Interviewer: How does an antibody grip a surface crowded with charges? This site on a DUF2188 domain-containing protein includes a helix rich in acidic residues and a loop where opposite charges sit side by side.

The target sequence is: MVKGDVDTYQEDGQWKNRPEGNDRASSTHDSKADAQAQGREMAADRGVEHVIKKQDGTIGEKNTYPRSRDPRDIAG

The starting Fv, numbered sequentially along each chain, is: VH: QVQLQQPGAELVMPGASVKLSCKASGYRFTAYNMHWVKQRPGEGLEWIGEINPLIGKTNDNQKFKGKATLTVDKSSSTAYMQLSSLTSEDSAVYYCAREGFYDYGGDALAYWGQGTSVTVSS VL: DIQMTQSPSSLSASLGGKVTITCKASQDIKNYLAWYQHKPGKGPRLLIHYTSNLAPGIPSRFSGSGSGRDYSFSISNLEPVDIATYYCLQYYKRYTFGAGTKLELK

Co-folded model of the target and the binder:
Amino acid sequence: MVKGDVDTYQEDGQWKNRPEGNDRASSTHDSKADAQAQGREMAADRGVEHVIKKQDGTIGEKNTYPRSRDPRDIAG
Amino acid sequence: QVQLQQPGAELVMPGASVKLSCKASGYRFTAYNMHWVKQRPGEGLEWIGEINPLIGKTNDNQKFKGKATLTVDKSSSTAYMQLSSLTSEDSAVYYCAREGFYDYGGDALAYWGQGTSVTVSS
Amino acid sequence: DIQMTQSPSSLSASLGGKVTITCKASQDIKNYLAWYQHKPGKGPRLLIHYTSNLAPGIPSRFSGSGSGRDYSFSISNLEPVDIATYYCLQYYKRYTFGAGTKLELK
Repeated sequence: MVKGDVDTYQEDGQWKNRPEGNDRASSTHDSKADAQAQGREMAADRGVEHVIKKQDGTIGEKNTYPRSRDPRDIAG
Repeated sequence: QVQLQQPGAELVMPGASVKLSCKASGYRFTAYNMHWVKQRPGEGLEWIGEINPLIGKTNDNQKFKGKATLTVDKSSSTAYMQLSSLTSEDSAVYYCAREGFYDYGGDALAYWGQGTSVTVSS
Repeated sequence: DIQMTQSPSSLSASLGGKVTITCKASQDIKNYLAWYQHKPGKGPRLLIHYTSNLAPGIPSRFSGSGSGRDYSFSISNLEPVDIATYYCLQYYKRYTFGAGTKLELK
């Protein structure tokens, strides 16, 4: 777990974003699409990974956002 | 290098409206909620509300319902607060503030503007 | 709505001394409490978040503690630059500031 990586997950019927190491969830949404979009903005701002979890807590999707952490920048 | 830039002062007439600005720089504007805080002369700090700049959703202090309206302009990275039907009770300093992150301030209000002093004159 | 009762409203203390300020919440706020320093003409400065976590760059002579409804903030080895008004903020549900404590030097 890298501090600052952003988890998008479902809890209590709502979708939430929580940066690892923050005090709590930083945002809460009614839809997965909105939560995922906000989580992407947070991860991209900080150059950290964005982890989208399934309802059972397993990883459904994982994206790398810092160009310094993603060597595909050079190809792009 | 996160900066929240606010105009220093606004002089306004009773009954009018004013739209206060908070221009953000040094980060992705849509990634974090923006908050507004009021301080009347000689009084403490009072939370007005917050806005999610990505989707425009607000969470407001019910005391300010009908008084303060929060909006954003994503293209200019600017948050706005409109105060309506101004009275002398609205004369105050108004701050914008951004939530922190794990490396500075966690989920508390970590970054602050210098405030806009609103004076409602007769 | 969560109410925050901050005590005392003002303090007078000597250089090199120690002061303690308290905030009591109307309900359990799960340690989601921050402390701020506010000087005229400037935005508030975050000192402590999550009850006891010093913000980067804040001297260790500032400290916070507490749990549940009861929280404390202390400044030791007081310096002239500590003259300010101090506020607690609960951020468990919505946001509520305490009324503030004005600190003066004797």

Designer: VH CDR-H1 and CDR-H2 lie against the helix around target Gln38, Glu41 and Asp45, while CDR-H3 and VL meet the loop carrying target Asp23 and Arg24. Every structure and binding change here is a computational prediction rather than an observation.

Interviewer: What happens with VH Arg28 to Thr, Asn52 to Pro and Asp107 to Arg?

Designer: The combination is predicted to be damaging, and no reliable pose emerges. Threonine cannot keep VH Arg28's salt bridge to target Glu41, proline lacks the amide that bonds to target Gln38, and position 107 reverses charge beside the target loop. Their separate effects are unresolved.

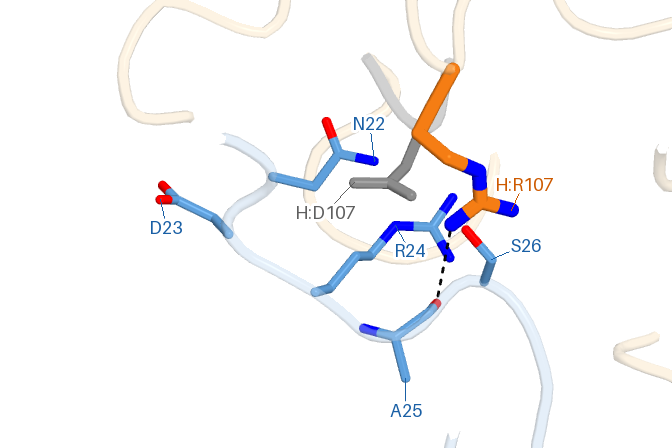
VH Asp107 to Arg beside target Asn22 to Ser26, with the old side chain gray, the new one orange and target residues blue. Throughout, dashed lines are the polar contacts of just the one model drawn; some don't hold up in repeat predictions, and the text doesn't count them.

Interviewer: And VH Arg28 to Asn, Tyr32 to Arg and Leu54 to Trp?

Designer: Predicted affinity is far lower, with no trustworthy pose. All three original residues touch the target helix: VH Arg28 pairs with Glu41, VH Tyr32 hydrogen-bonds to Asp45, and VH Leu54 rests against Ala37, Gln38 and Glu41. Changing them together plausibly undoes that fit.

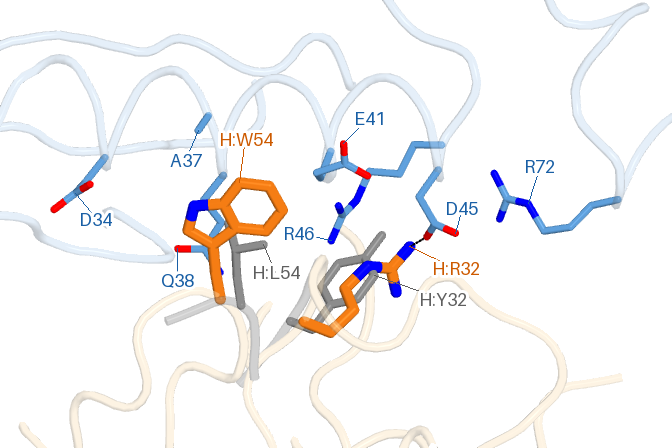
VH Leu54 to Trp and Tyr32 to Arg near target Ala37, Gln38, Glu41 and Asp45.

Interviewer: What about VH Asp103 to Gly and Asp107 to Ala, with VL Tyr32 to Asp?

Designer: That is expected to reduce affinity, and the placement is uncertain. Glycine forfeits a salt bridge to target Arg46, and alanine cannot make side-chain hydrogen bonds to target Asn22 and Ser26. VL Tyr32 lies against target Asp23, where another acid could be repelled.

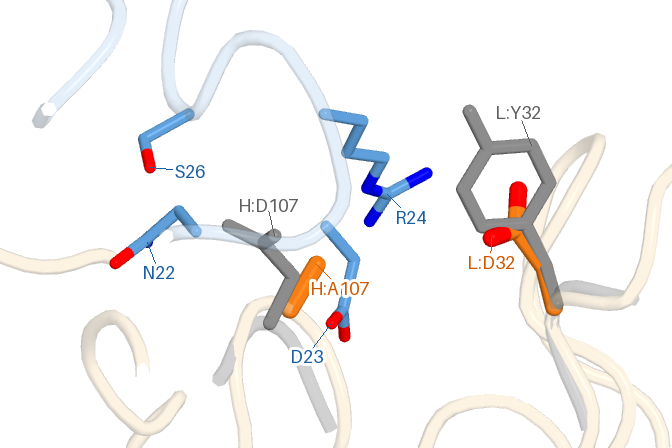
VH Asp107 to Ala and VL Tyr32 to Asp, overlaid on the earlier pose near target Asp23 and Arg24.

Interviewer: Suppose we take VH Tyr27 to Arg, VH Phe101 to Leu and VL Tyr32 to His?

Designer: This mutant is predicted to be severely damaging and has no dependable pose. VH Phe101 normally covers target Gly4, Pro19 and Arg46, and VL Tyr32 covers target Asp23 and Arg24, so smaller replacements may fall short. VH Tyr27 only grazes target Asp45.

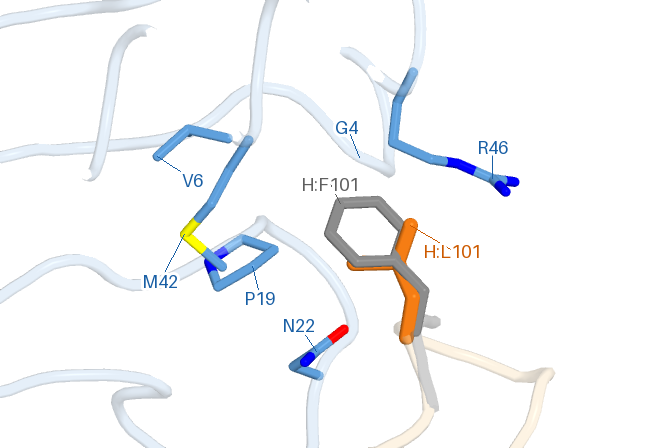
VH Phe101 to Leu, overlaid on the earlier pose near target Gly4, Pro19 and Arg46.

Interviewer: How does VH Asp107 to Arg fare alone?

Designer: It is predicted to be advantageous and becomes the incumbent. The aspartate hydrogen-bonds to the target loop but sits close to the like charge of Asp23. Arginine gives up those bonds and lies against target Arg24 and Ser26. Relief of acid-to-acid repulsion may outweigh its own proximity to Arg24. The earlier loss with this mutation probably involves its companions.

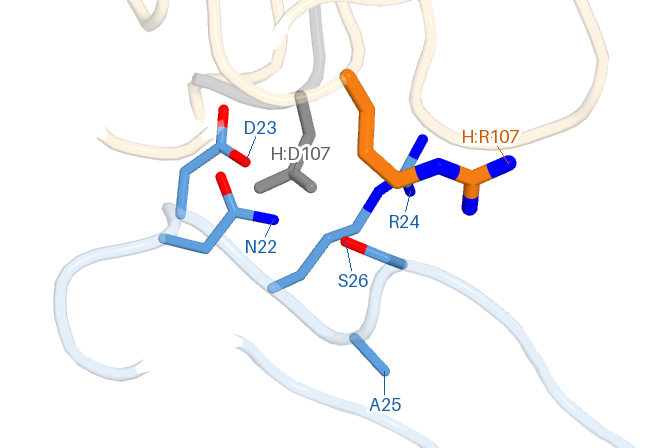
VH Asp107 to Arg with target Asp23, Arg24 and Ser26.

Interviewer: From there, what of VH Arg107 to Asn, VH Leu109 to Phe and VL Tyr92 to Asn?

Designer: Predicted affinity is higher, so all three carry forward. VH Asn107 hydrogen-bonds to target Ser26 and the backbone of Asp23 and Arg24, and a neutral amide should be repelled by neither charge. Neither VH Phe109 nor VL Asn92 makes steady contact, though VH Asn33 now bonds to target Gln38 and VH Glu99 to Ser26. The credit belongs to the set.

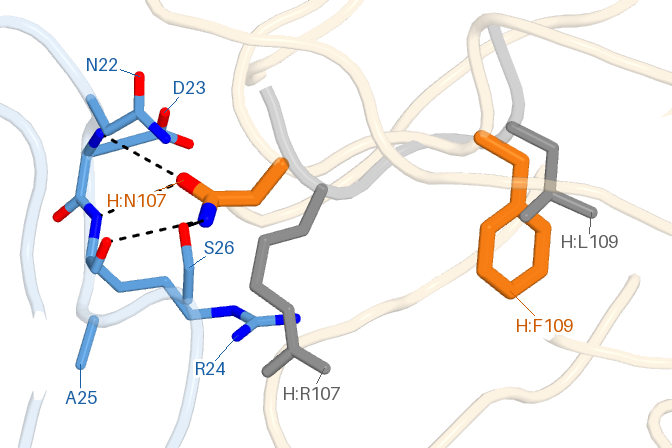
VH Arg107 to Asn and Leu109 to Phe, with target Asn22 to Ser26.

Interviewer: How about VH Glu99 to Asp, VH Gly106 to Glu and VL Tyr50 to Ser?

Designer: Together they are expected to reduce affinity sharply, and the pose shifts. The shorter VH Asp99 no longer reaches target Ser26, and VL Ser50 loses the ring's contact with target Asp23. VH Glu106 merely brushes target Asn22 while bringing an acid near that loop.

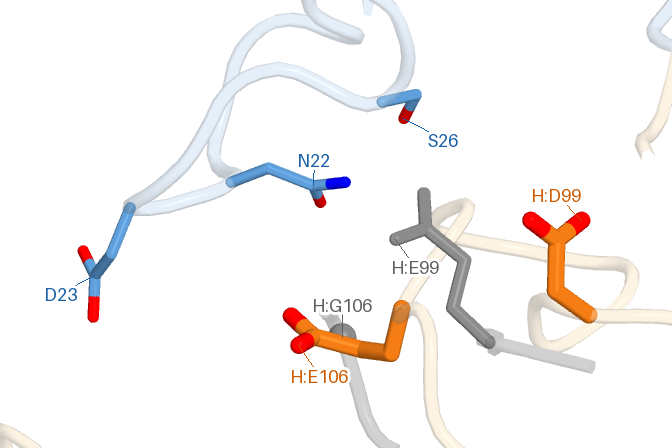
VH Gly106 to Glu and Glu99 to Asp near target Asn22, Asp23 and Ser26.

Interviewer: And VH Tyr27 to Asp by itself?

Designer: Predicted affinity is lower than the incumbent's. Either residue hardly meets target Asp45, so direct contacts explain little. Elsewhere, VH Asn33 and Glu99 lose their hydrogen bonds to the target. Perhaps the tyrosine supports the shape of CDR-H1.

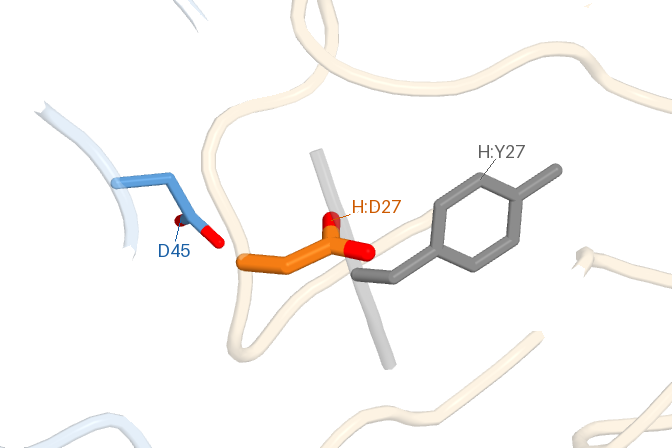
VH Tyr27 to Asp beside target Asp45.

Interviewer: What follows from VH Tyr27 to Glu, Phe101 to Leu and Tyr102 to Asn?

Designer: The trio is predicted to be highly damaging. VH Glu27 puts a negative charge near target Asp45, and VH Leu101 keeps only Pro19. VH Asn102 hydrogen-bonds to target Arg46 but abandons Lys3, Gly4 and Gly21, while VH Asp103's salt bridge disappears. Losing the aromatic surfaces probably contributes.

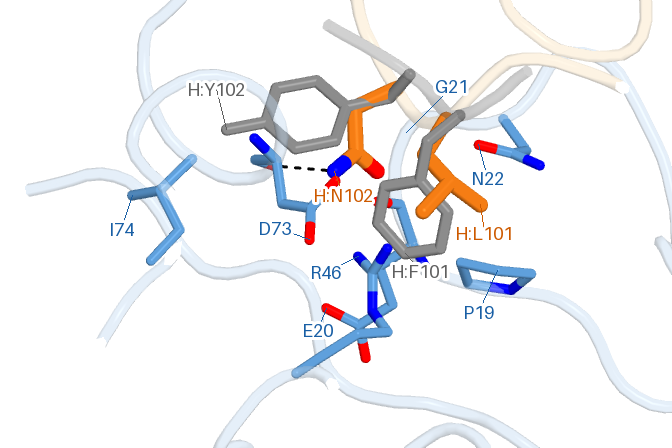
VH Tyr102 to Asn and Phe101 to Leu near target Pro19, Gly21, Asn22 and Arg46.

Interviewer: Consider VH Ala31 to Met, VH Leu54 to Ile and VL Tyr91 to Arg.

Designer: Predicted affinity is much lower, without a credible pose. VH Ala31 nestles against target Glu41 and Met42, where methionine may be too large. Isoleucine changes the branching against the same helix, and arginine replaces the tyrosine that bonds to target Asp23.

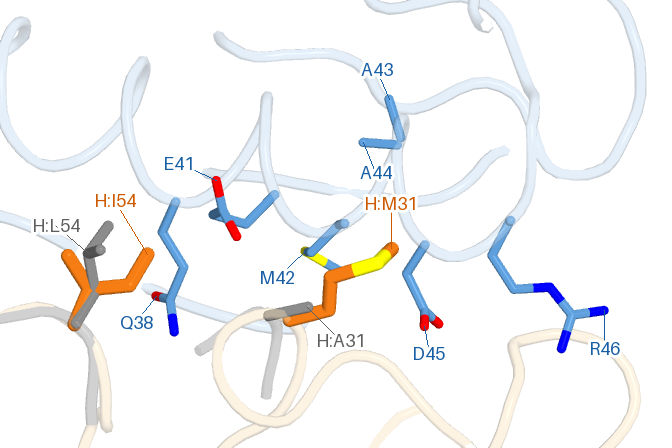
VH Ala31 to Met and Leu54 to Ile, overlaid on the earlier pose near target Gln38, Glu41 and Met42.

Interviewer: And VH Leu54 to Phe, with VL Tyr50 to Gly and Tyr91 to Arg?

Designer: These are predicted to be tolerated, leaving the incumbent in place. VH Phe54 covers the same helix residues as leucine. VL Gly50 nearly loses target Asp23, while VL Arg91 keeps the backbone bond to target Arg24 and lies against it despite their like charges. Gains and losses may cancel, but Arg91 evidently can be accommodated.

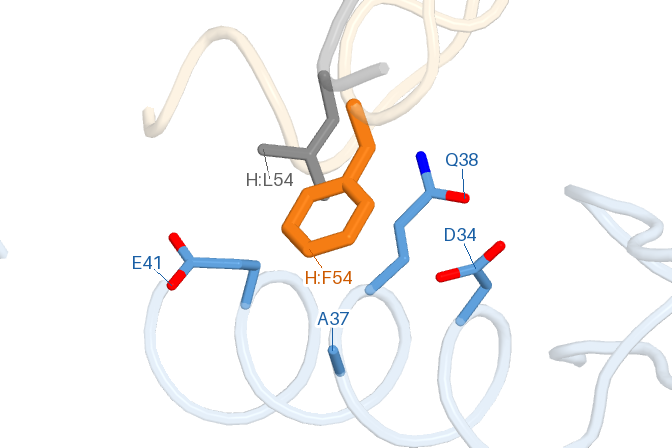
VH Leu54 to Phe against target Ala37, Gln38 and Glu41.

Interviewer: What do VH Asn52 to Phe, Pro53 to Phe and Asn107 to Pro do?

Designer: They are expected to reduce affinity. VH Phe52 trades a hydrogen bond with target Gln38 for contact with His29, and VH Phe53 finds no steady partner. VH Pro107 touches target Asp23 and Arg24 without asparagine's hydrogen bonds. VH Lys57 also loses its salt bridge to target Asp30, so lost polar contacts are a plausible cause.

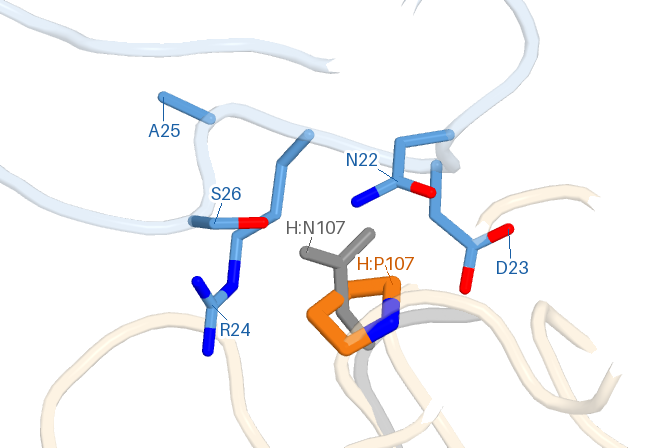
VH Asn107 to Pro beside target Asp23, Arg24 and Ser26.

Interviewer: What about VH Glu99 to Met, VH Phe101 to Tyr and VL Arg94 to Gly?

Designer: This set is expected to enhance affinity and becomes the incumbent. VH Tyr101 keeps the ring's contacts, adds target Met42 and hydrogen-bonds to the Gly4 backbone, a likely use of its hydroxyl. VH Met99 touches target Ser26 without a hydrogen bond, and VL position 94 has no steady contact either way. VH Asn107 loses its bond to Ser26 and VL Tyr91 its bond to Asp23. No mutant isolates the source of the gain.

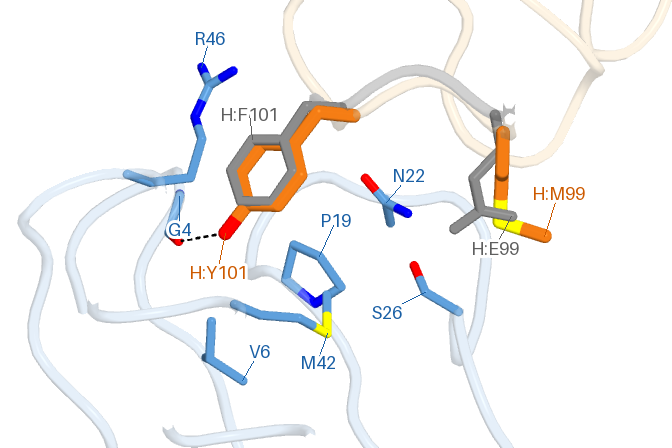
VH Phe101 to Tyr and Glu99 to Met, with target Gly4, Pro19, Ser26, Met42 and Arg46.

Interviewer: And VH Ala31 to Leu, Tyr32 to Gly and Tyr101 to Asn?

Designer: Predicted affinity is far lower, and the model settles on no convincing pose. The mutant removes the rings that meet target Met42, Asp45 and Arg46, and adds bulk where alanine meets the helix. Any of these could spoil the fit.

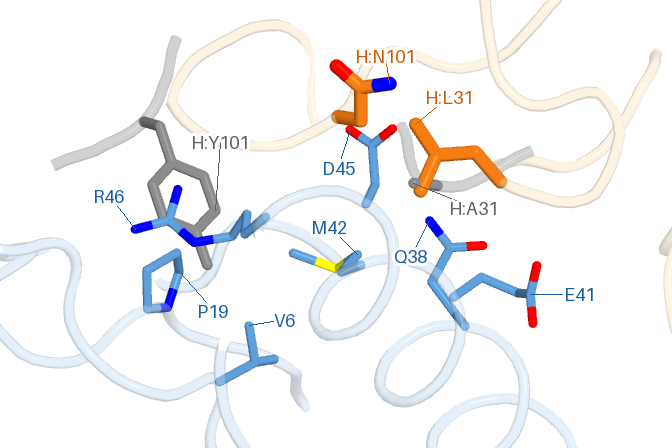
VH Ala31 to Leu and Tyr101 to Asn near target Pro19, Glu41, Met42 and Arg46.

Interviewer: How does VH Asp103 to Pro compare?

Designer: It is predicted to be damaging. The salt bridge to target Arg46 vanishes, and proline only skims Gly21 to Asp23. VH Tyr101 also loses target Gly4, suggesting that proline both removes a useful charge and reshapes CDR-H3.

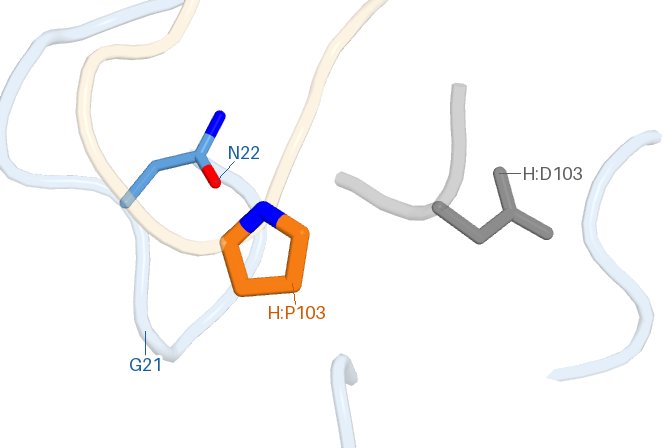
VH Asp103 to Pro near target Gly21 and Asn22, with the old binder overlaid on the new pose.

Interviewer: What of VH Ala31 to Tyr, with VL Tyr32 to Lys and Asn92 to Ala?

Designer: They are expected to reduce affinity greatly, with no reliable pose. Tyrosine may crowd target Glu41 and Met42, while lysine replaces a ring with positive charge beside target Arg24. In the incumbent, VL Asn92 bonds to Arg24 through its backbone, which alanine could in principle retain.

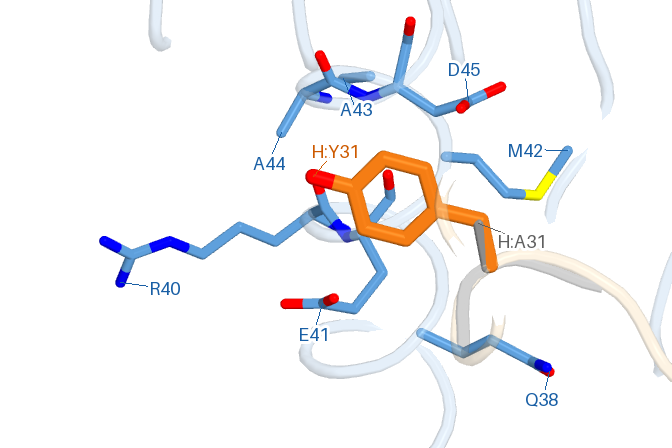
VH Ala31 to Tyr, overlaid on the earlier pose near target Gln38, Glu41 and Met42.

Interviewer: Which design is best overall?

Designer: The incumbent, with VH Met99, Tyr101, Asn107 and Phe109 plus VL Asn92 and Gly94. Its predicted affinity is far higher than the starting design's, and its interface is modelled with confidence.

Its sequence is: VH: QVQLQQPGAELVMPGASVKLSCKASGYRFTAYNMHWVKQRPGEGLEWIGEINPLIGKTNDNQKFKGKATLTVDKSSSTAYMQLSSLTSEDSAVYYCARMGYYDYGGNAFAYWGQGTSVTVSS VL: DIQMTQSPSSLSASLGGKVTITCKASQDIKNYLAWYQHKPGKGPRLLIHYTSNLAPGIPSRFSGSGSGRDYSFSISNLEPVDIATYYCLQYNKGYTFGAGTKLELK

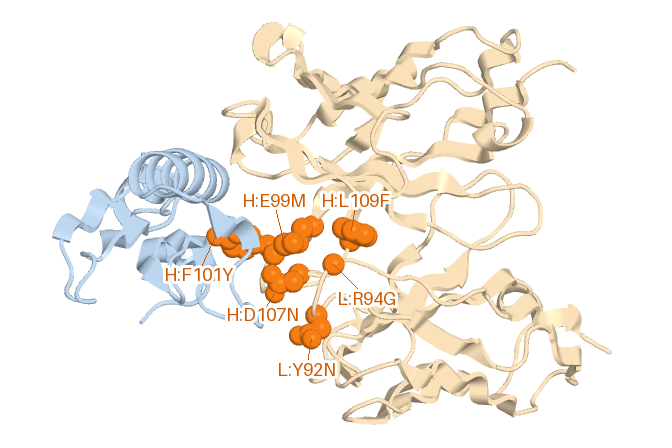
The whole final complex, with the target pale blue, the binder pale orange and side chains that differ from the start as orange spheres.

Interviewer: So what does this target want from a binder?

Designer: Along the helix, the predictions favor VH Arg28 paired with target Glu41, VH Tyr32 against Asp45, amides at VH 33 and 52 for Gln38, and leucine or perhaps phenylalanine at VH 54. In CDR-H3, they favor tyrosines at 101 and 102 over the patch around target Gly4, an aspartate at 103 for Arg46, and a neutral hydrogen-bonding residue at 107. VL Tyr32 covers target Asp23 and Arg24, while VL 91 and 92 contribute through their backbones.

They disfavor aspartate at VH 27 or 107 and proline at VH 103. Enlarging VH Ala31 or replacing the rings at VH 101, VH 102 and VL 32 with smaller or charged residues also looks risky, though that evidence comes only from combined mutations.